Student: The target is a bacterial IPT/TIG domain-containing protein, with the sequence MRKLAATIVIMLIASCGGSGLDPYPNDVPTHSPPLITRIDPESASPGDTVTIYGLGYSIIPAYNLVTFGSVSAVADSYDFLDPGSDGEFEILTVVIPDDVEAGINPVMVTVHRITSNDDVSIDIIP

The starting minibinder is SREELEALFDREVDAVANGDEEEAMRIDRESFEEYLKAREDPESFAVFRELAKKALKEIREKLAQ

Predicted starting complex, target first:
């Protein structure tokens, strides 16, 4: 097994993974929470409610700030996915703000000043 | 530890139920920081999720009054 001599090169785990890998490689994506894995529906209009799937949200809905491009709204609800998998353990619902620009908008969640990945988007239909 | 995390969530539930918004925000930030630590270990993450589900249920029950 790896000892002090191997520490310099970053520890590997028993399955050929290295030290520093997320302890949940199969259940949680590599991004640190808060995390968005998907949004449903993938296209919607201002005023519609969408569901954001992921991990690391606050159980208090108003503490989850959702940003569509450059426009923000607080979540309306929080719940658990039970059982969850693949980094999808939690959901938020939120109403798309009226002034979101049409087209592809990245979606982010901010919790206590820590902002999620930005590689999940929604297509806003005017 | 589990016991410390239970106590933290109990305080969060009480702050939310009492309408103490500043205290609730402060405690939720503490529980979020515990979450960031717990996600690095599967066993700790499972315990965190269990206790967070309990806290959410208690908040919902108290606010439904």
């Amino acid at each position: 097994m790896r000892k002090l001599a191997a520490t310099i090169v970053i520890m590997l785990i028993a399955s050929c993974g290295g030290s520093g890998l997320d302890p949940y490689p199969n259940d949680v994506p590599t991004h640190s929470p808060p995390l968005i894995t998907r949004i449903d529906p993938e296209s919607a209009s201002p005023g519609d409610t969408v569901t954001i799937y992921g991990l690391g949200y606050s159980i208090i809905p108003a503490y989850n700030l959702v940003t569509f491009g450059s426009v923000s709204a607080v979540a309306d609800s929080y719940d658990f996915l039970d059982p969850g998998s693949d980094g999808e353990f939690e959901i938020l619902t939120v109403v798309i703000p009226d002034d979101v620009e049409a087209g592809i908008n990245p979606v982010m969640v901010t919790v206590h000043r820590i902002t999620s990945n930005d590689d999940v988007s929604i297509d806003i239909i005017p | 530890s589990r016991e410390e995390l239970e106590a933290l969530f109990d305080r969060e539930v009480d702050a939310v139920a009492n309408g103490d918004e500043e205290e609730a925000m402060r405690i939720d930030r503490e529980s979020f920081e515990e979450y960031l630590k717990a996600r690095e270990d599967p066993e700790s993450f499972a315990v965190f999720r269990e206790l967070a589900k309990k806290a959410l249920k208690e908040i919902r029950e108290k606010l439904a009054q």

Tutor: Every structure and every effect on binding discussed here is computed, not measured.

Student: The first step is E40G/S44A. The binder's Glu40, in a loop, has no steady target contact, and Ser44, in helix 3, grazes the target's Tyr24. What happens?

Tutor: Predicted affinity is higher, and both substitutions enter the baseline. The binder shifts position, but neither new residue holds a contact. Glycine may let the loop settle differently, and alanine suits a helix, though the contacts don't explain the gain.

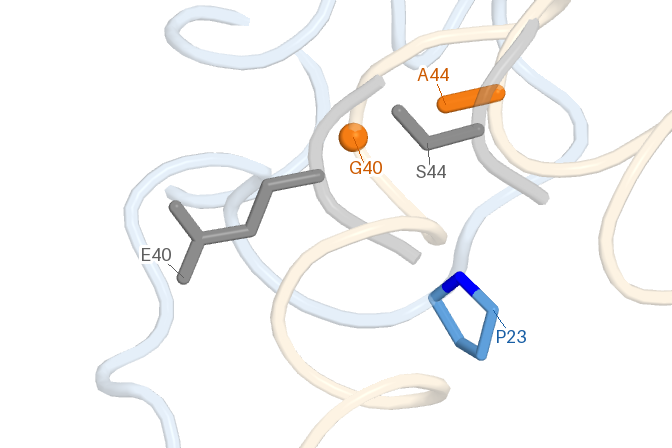
E40G/S44A is shown near the target's Pro23, with old side chains in gray, new ones in orange and target residues in blue. The close-ups each come from a single predicted structure, whose polar contacts are dashed; the text counts only contacts that most of the models share.

Student: What about E21M/A55M? Glu21 in helix 2 just brushes the target's Tyr63, and Ala55 in helix 3 brushes its Ile59.

Tutor: Predicted affinity is far lower, with no reliable placement of the binder. Methionine might crowd the space alanine occupies, but such faint contacts offer little explanation.

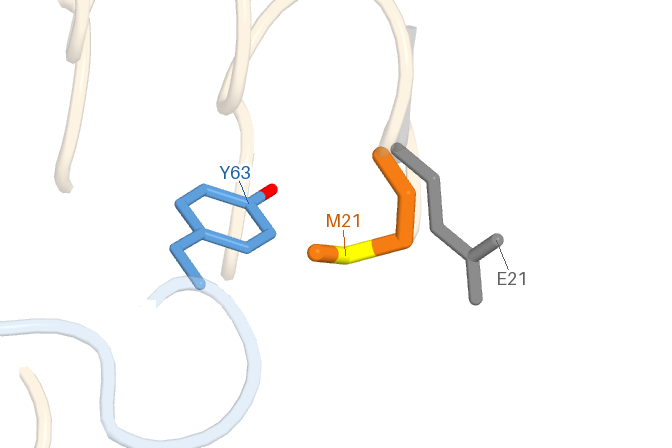
E21M is laid onto the earlier pose beside the target's Tyr63.

Student: Next is D28K/K53V. Asp28 in helix 2 hydrogen-bonds to the target's Ser58 and His112 and packs against Ile60, Tyr63 and His112. Lys53 in helix 3 lies against the target's Phe80 and forms a salt bridge with its Asp82.

Tutor: The pair gives much lower predicted affinity and no dependable pose. Lysine cannot accept hydrogen bonds as aspartate's side chain does, and valine cannot form a salt bridge. Either loss could be responsible.

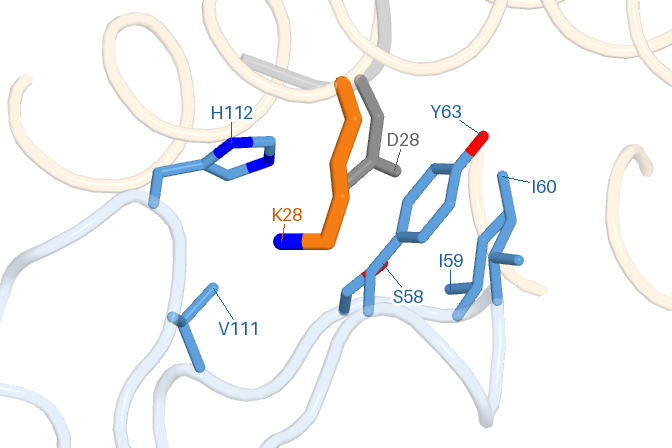
D28K is overlaid on the earlier pose among the target's Ser58, Ile60, Tyr63 and His112.

Student: And M25K/D28K? Asp28 has those same partners, while Met25, a turn away, packs against the target's Tyr63 and His112 and makes a backbone hydrogen bond to Tyr63.

Tutor: Again predicted affinity is far lower, and the binding mode is uncertain. Long, positive side chains probably fit poorly where a hydrophobic residue and a short acid share the same target rings.

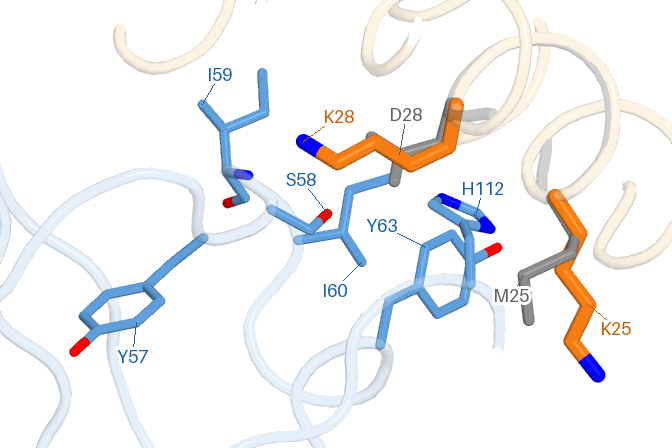
M25K/D28K is laid onto the earlier pose near the target's Ser58, Ile60, Tyr63 and His112.

Student: M25K/R39K changes Met25 again, along with the loop residue Arg39, which in this baseline only skims the target's Asp22 and Ser32.

Tutor: The result is much lower predicted affinity. In a shifted pose, Lys39 rests on the target's Pro33, and Lys25 keeps the Tyr63 contacts but loses His112. That lost packing may matter, although the two substitutions can't be separated.

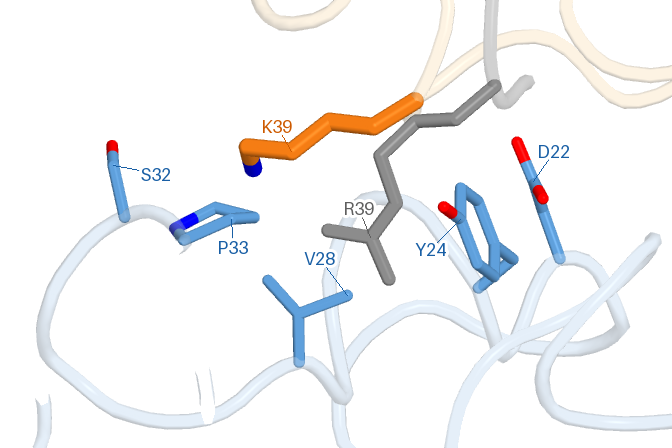
R39K is shown with the target's Asp22, Ser32 and Pro33.

Student: How does L36M/L56R fare? Leu36 in helix 2 has no steady contact in the baseline, and Leu56 in helix 3 packs against the target's Tyr78 and Phe80.

Tutor: Predicted affinity ends up far lower, without a trustworthy pose. I suspect Arg56, which brings a charge to an aromatic patch suited to leucine, but Met36 may contribute.

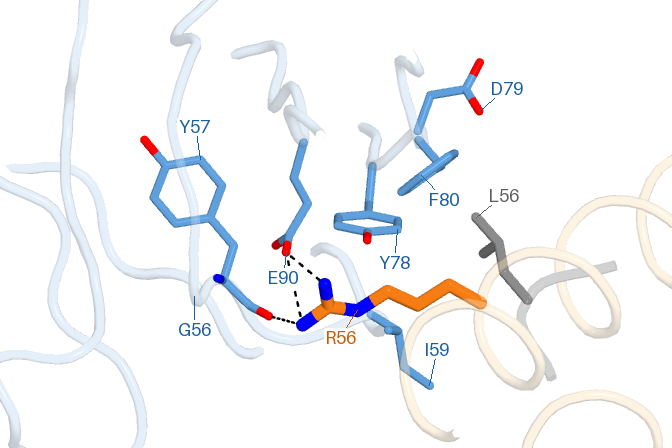
L56R is shown near the target's Tyr78, Asp79 and Phe80.

Student: Then comes E12S/R49K. Glu12 in helix 1 lightly touches the target's Ile59 and Ile60, and Arg49 in helix 3 lightly touches its Phe80.

Tutor: These mild-looking substitutions leave predicted affinity far lower and the binder without a clear position. The old contacts are too slight to say why.

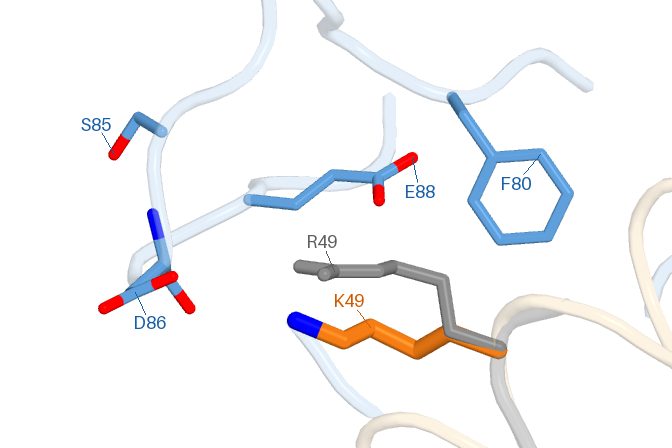
R49K is overlaid on the earlier pose near the target's Phe80, Ser85, Asp86 and Glu88.

Student: What does L56I/R60N do? Leu56 sits on the target's Tyr78 and Phe80. Arg60, a turn further along, hydrogen-bonds to the Tyr78 backbone and forms a salt bridge with the target's Asp79.

Tutor: It makes predicted affinity much lower, and no convincing complex emerges. Asparagine lacks arginine's reach and charge, so the salt bridge cannot survive. Isoleucine, branching closer to the backbone, may also fit the rings less well.

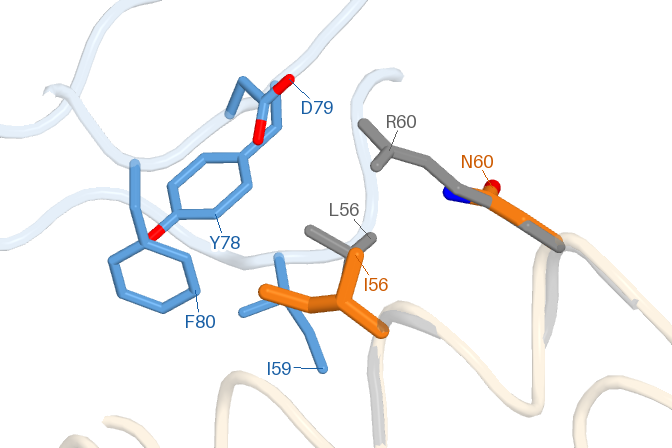
L56I/R60N is laid onto the earlier pose by the target's Tyr78, Asp79 and Phe80.

Student: R49I/L56F replaces Arg49, with its faint contact to the target's Phe80, and Leu56, on that same aromatic patch.

Tutor: Here too predicted affinity is far lower, with the pose unresolved. Phenylalanine keeps position 56 hydrophobic, so shape may matter as well, unless the cost comes from losing Arg49.

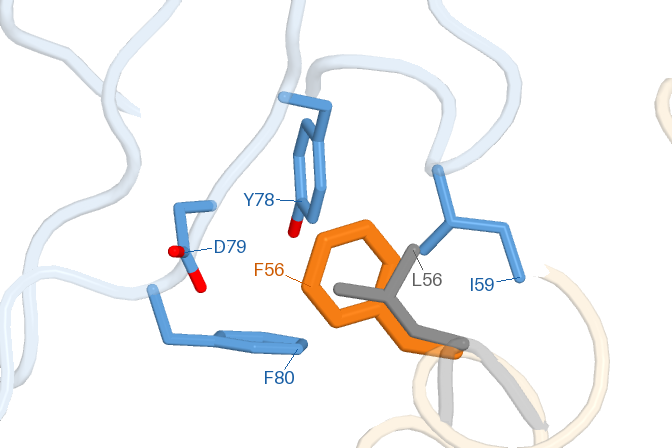
L56F is overlaid on the earlier pose by the target's Ile59, Tyr78 and Phe80.

Student: And E12I/R29Q? Glu12 grazes the target's Ile59 and Ile60. Arg29 in helix 2 packs against the target's His112 and shares a backbone hydrogen bond with it.

Tutor: Much lower predicted affinity follows, with no reliable pose. The shorter glutamine might cover His112 less well, or isoleucine might sit badly in helix 1.

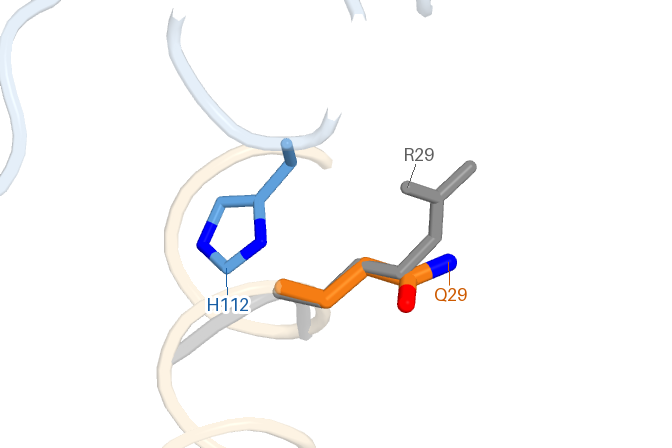
R29Q is laid onto the earlier pose next to the target's His112.

Student: E12L/S31A changes Glu12 again, beside those target isoleucines, together with Ser31 in helix 2, which has no steady contact.

Tutor: This time predicted affinity is higher, and the baseline takes both substitutions. The pose shifts and Leu12 packs against Ile59 and Ile60, plausibly a better match for them than a charged side chain. Ala31 makes no steady contact but may stabilize its helix. Since the design with Ile12 fares so differently, either side-chain shape or the accompanying substitution matters too.

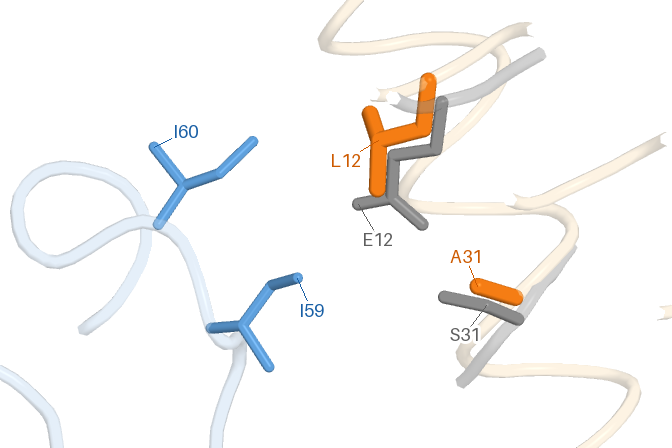
E12L/S31A is shown with the target's Ile59 and Ile60.

Student: What about F32E/R39N? Phe32 in helix 2 packs against the target's Val111, His112 and Ile114. Arg39 now hydrogen-bonds to the backbone of the target's His31 and rests on its Pro33.

Tutor: Relative to the new baseline, predicted affinity is far lower, and the binder finds no dependable position. Burying glutamate against a largely hydrophobic patch is probably costly, and asparagine may be too short to reach His31.

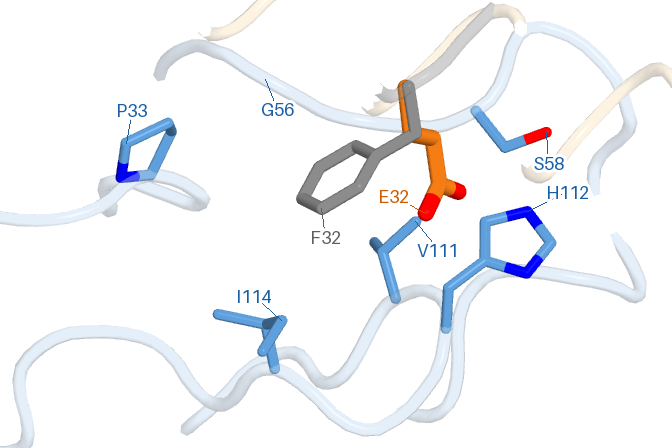
F32E is overlaid on the earlier pose near the target's Val111, His112 and Ile114.

Student: Next is A52N/L56Y, in helix 3. Ala52 lies against the target's Phe80, and Leu56 against its Ile59, Tyr78 and Phe80.

Tutor: Predicted affinity is much lower, and the pose is uncertain. Both new residues are larger and more polar, which may disrupt close hydrophobic packing.

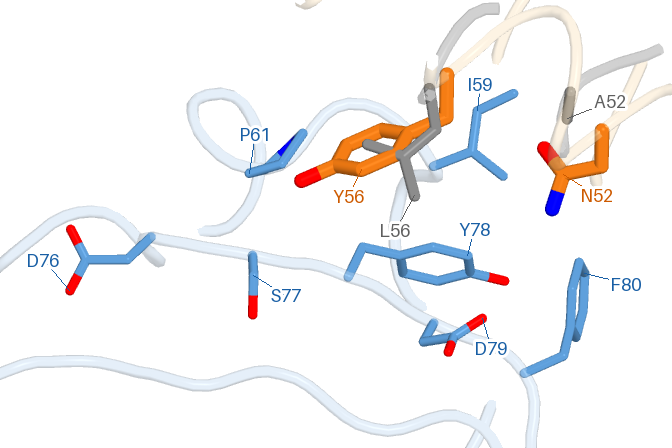
A52N/L56Y is shown near the target's Ile59, Tyr78 and Phe80.

Student: And I27L/F45M? Ile27 in helix 2 has no steady contact, while Phe45 in helix 3 packs against the target's Leu55 and Phe89.

Tutor: The pair gives higher predicted affinity and joins the baseline. Yet neither new residue holds a target contact. The binder's Tyr35 also leaves the target's Leu55, Ala52 leaves Phe80, and Arg49 loses a hydrogen bond to the backbone of the target's Leu81. The contacts don't account for the gain; perhaps the binder's own helices pack better.

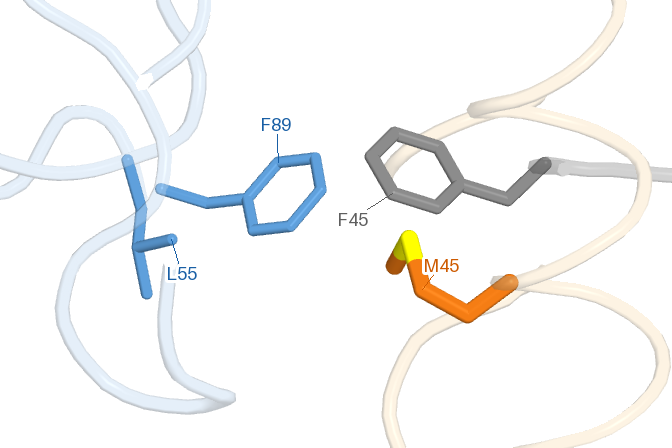
F45M is shown with the target's Leu55 and Phe89.

Student: M25P/A44S replaces Met25, with its packing on the target's Tyr63 and His112 and its backbone bond to Tyr63, and Ala44, which has no steady contact.

Tutor: Predicted affinity is lower. Pro25 still packs against Tyr63 but loses the hydrogen bond and His112, while Ser44 has no steady partner. Proline can also strain a helix. Both lysine and proline give up His112, which suggests that methionine helps by spanning the two rings.

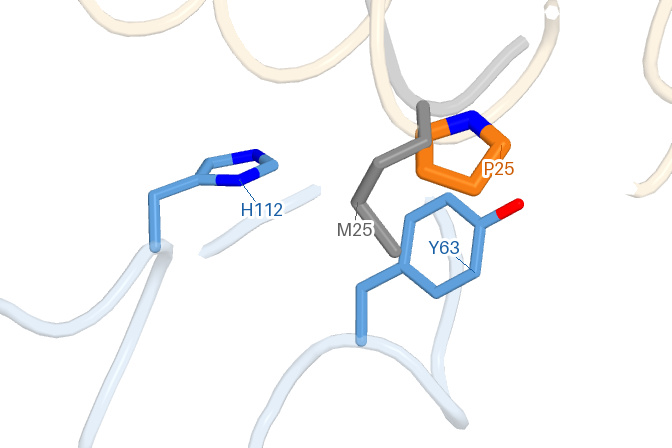
M25P is shown beside the target's Tyr63 and His112.

Student: How about F32R/R39K? Phe32 covers the target's Val111, His112 and Ile114, and Arg39 rests on its Pro33.

Tutor: That leaves predicted affinity far lower. The pose shifts, Arg32 only skims the surface, including Val111 and His112, and Lys39 holds no contact. The binder's Met25 and Asp28 lose their backbone bonds to Tyr63 and His112 respectively, and Asp28 leaves the target's Ile60. New packing of Leu12 on the target's Ile59 and Ala52 on its Phe80 doesn't compensate. The patch under position 32 seems to dislike either charge, though position 39 changes in both cases.

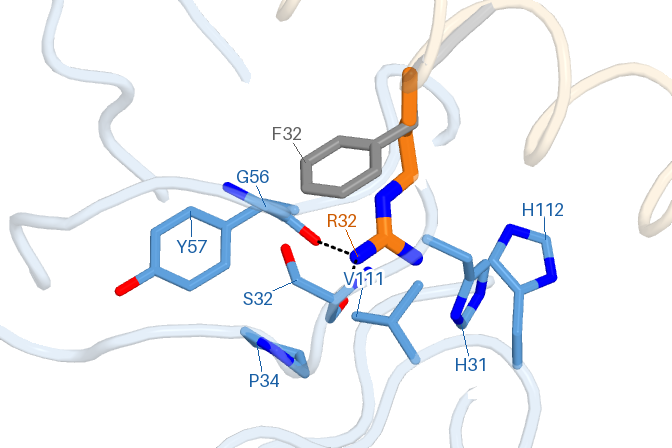
F32R is shown with the old binder laid onto the new pose, near the target's His31, Gly56, Val111 and His112.

Student: And D28F/R39K? Asp28 hydrogen-bonds to the target's Ser58 and His112 and packs among Ile60, Tyr63 and His112, while Arg39 lies on its Pro33.

Tutor: Predicted affinity is far lower, with no credible pose. Like lysine, phenylalanine is bigger than aspartate and cannot reproduce its side-chain hydrogen bonds, so this site probably needs a compact acceptor. Lys39 may share the blame.

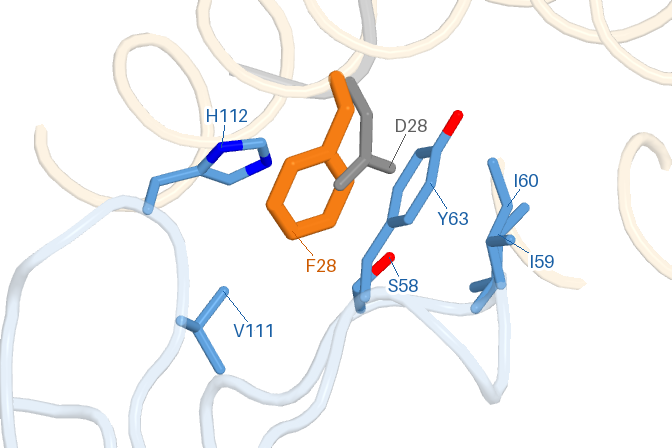
D28F is laid onto the earlier pose among the target's Ser58, Ile60, Tyr63 and His112.

Student: Which design comes out best overall?

Tutor: The one carrying E12L/I27L/S31A/E40G/S44A/F45M, with a confidently modelled interface and far higher predicted affinity than the start. Its sequence is SREELEALFDRLVDAVANGDEEEAMRLDREAFEEYLKARGDPEAMAVFRELAKKALKEIREKLAQ

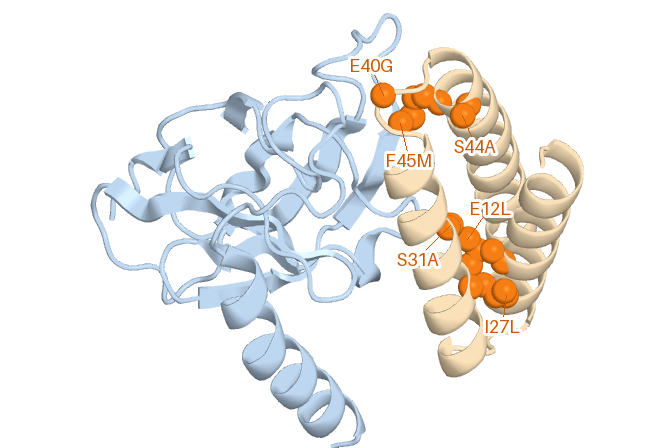
The final complex has the target in pale blue, the binder in pale orange and side chains that differ from the start as orange spheres.

Student: So what does this target want from a binder?

Tutor: Substitutions come in pairs here, so preferences at single positions are inferences. In helix 2, the predictions favor a short acid at 28 for the target's Ser58 and His112, methionine at 25 across Tyr63 and His112, arginine at 29 against His112, and phenylalanine at 32 on Val111 and Ile114. The binder's Tyr35, Leu36 and Arg39 cover the target's Pro33, and hydrophobic Leu12 and Val16 meet its Ile60.

In helix 3, they favor leucine at 56 on the target's Tyr78 and Phe80, and arginine at 60 for its Asp79. The binder's Arg49 and Lys53 supply long side chains against the target's Phe89, with Lys53 also on Phe80.

They disfavor charge at 32, bulk at 28, lysine or proline at 25, and larger or differently branched residues at 56. The predicted gains come from keeping those central contacts while adjusting the interface's edge and positions that make no steady contact.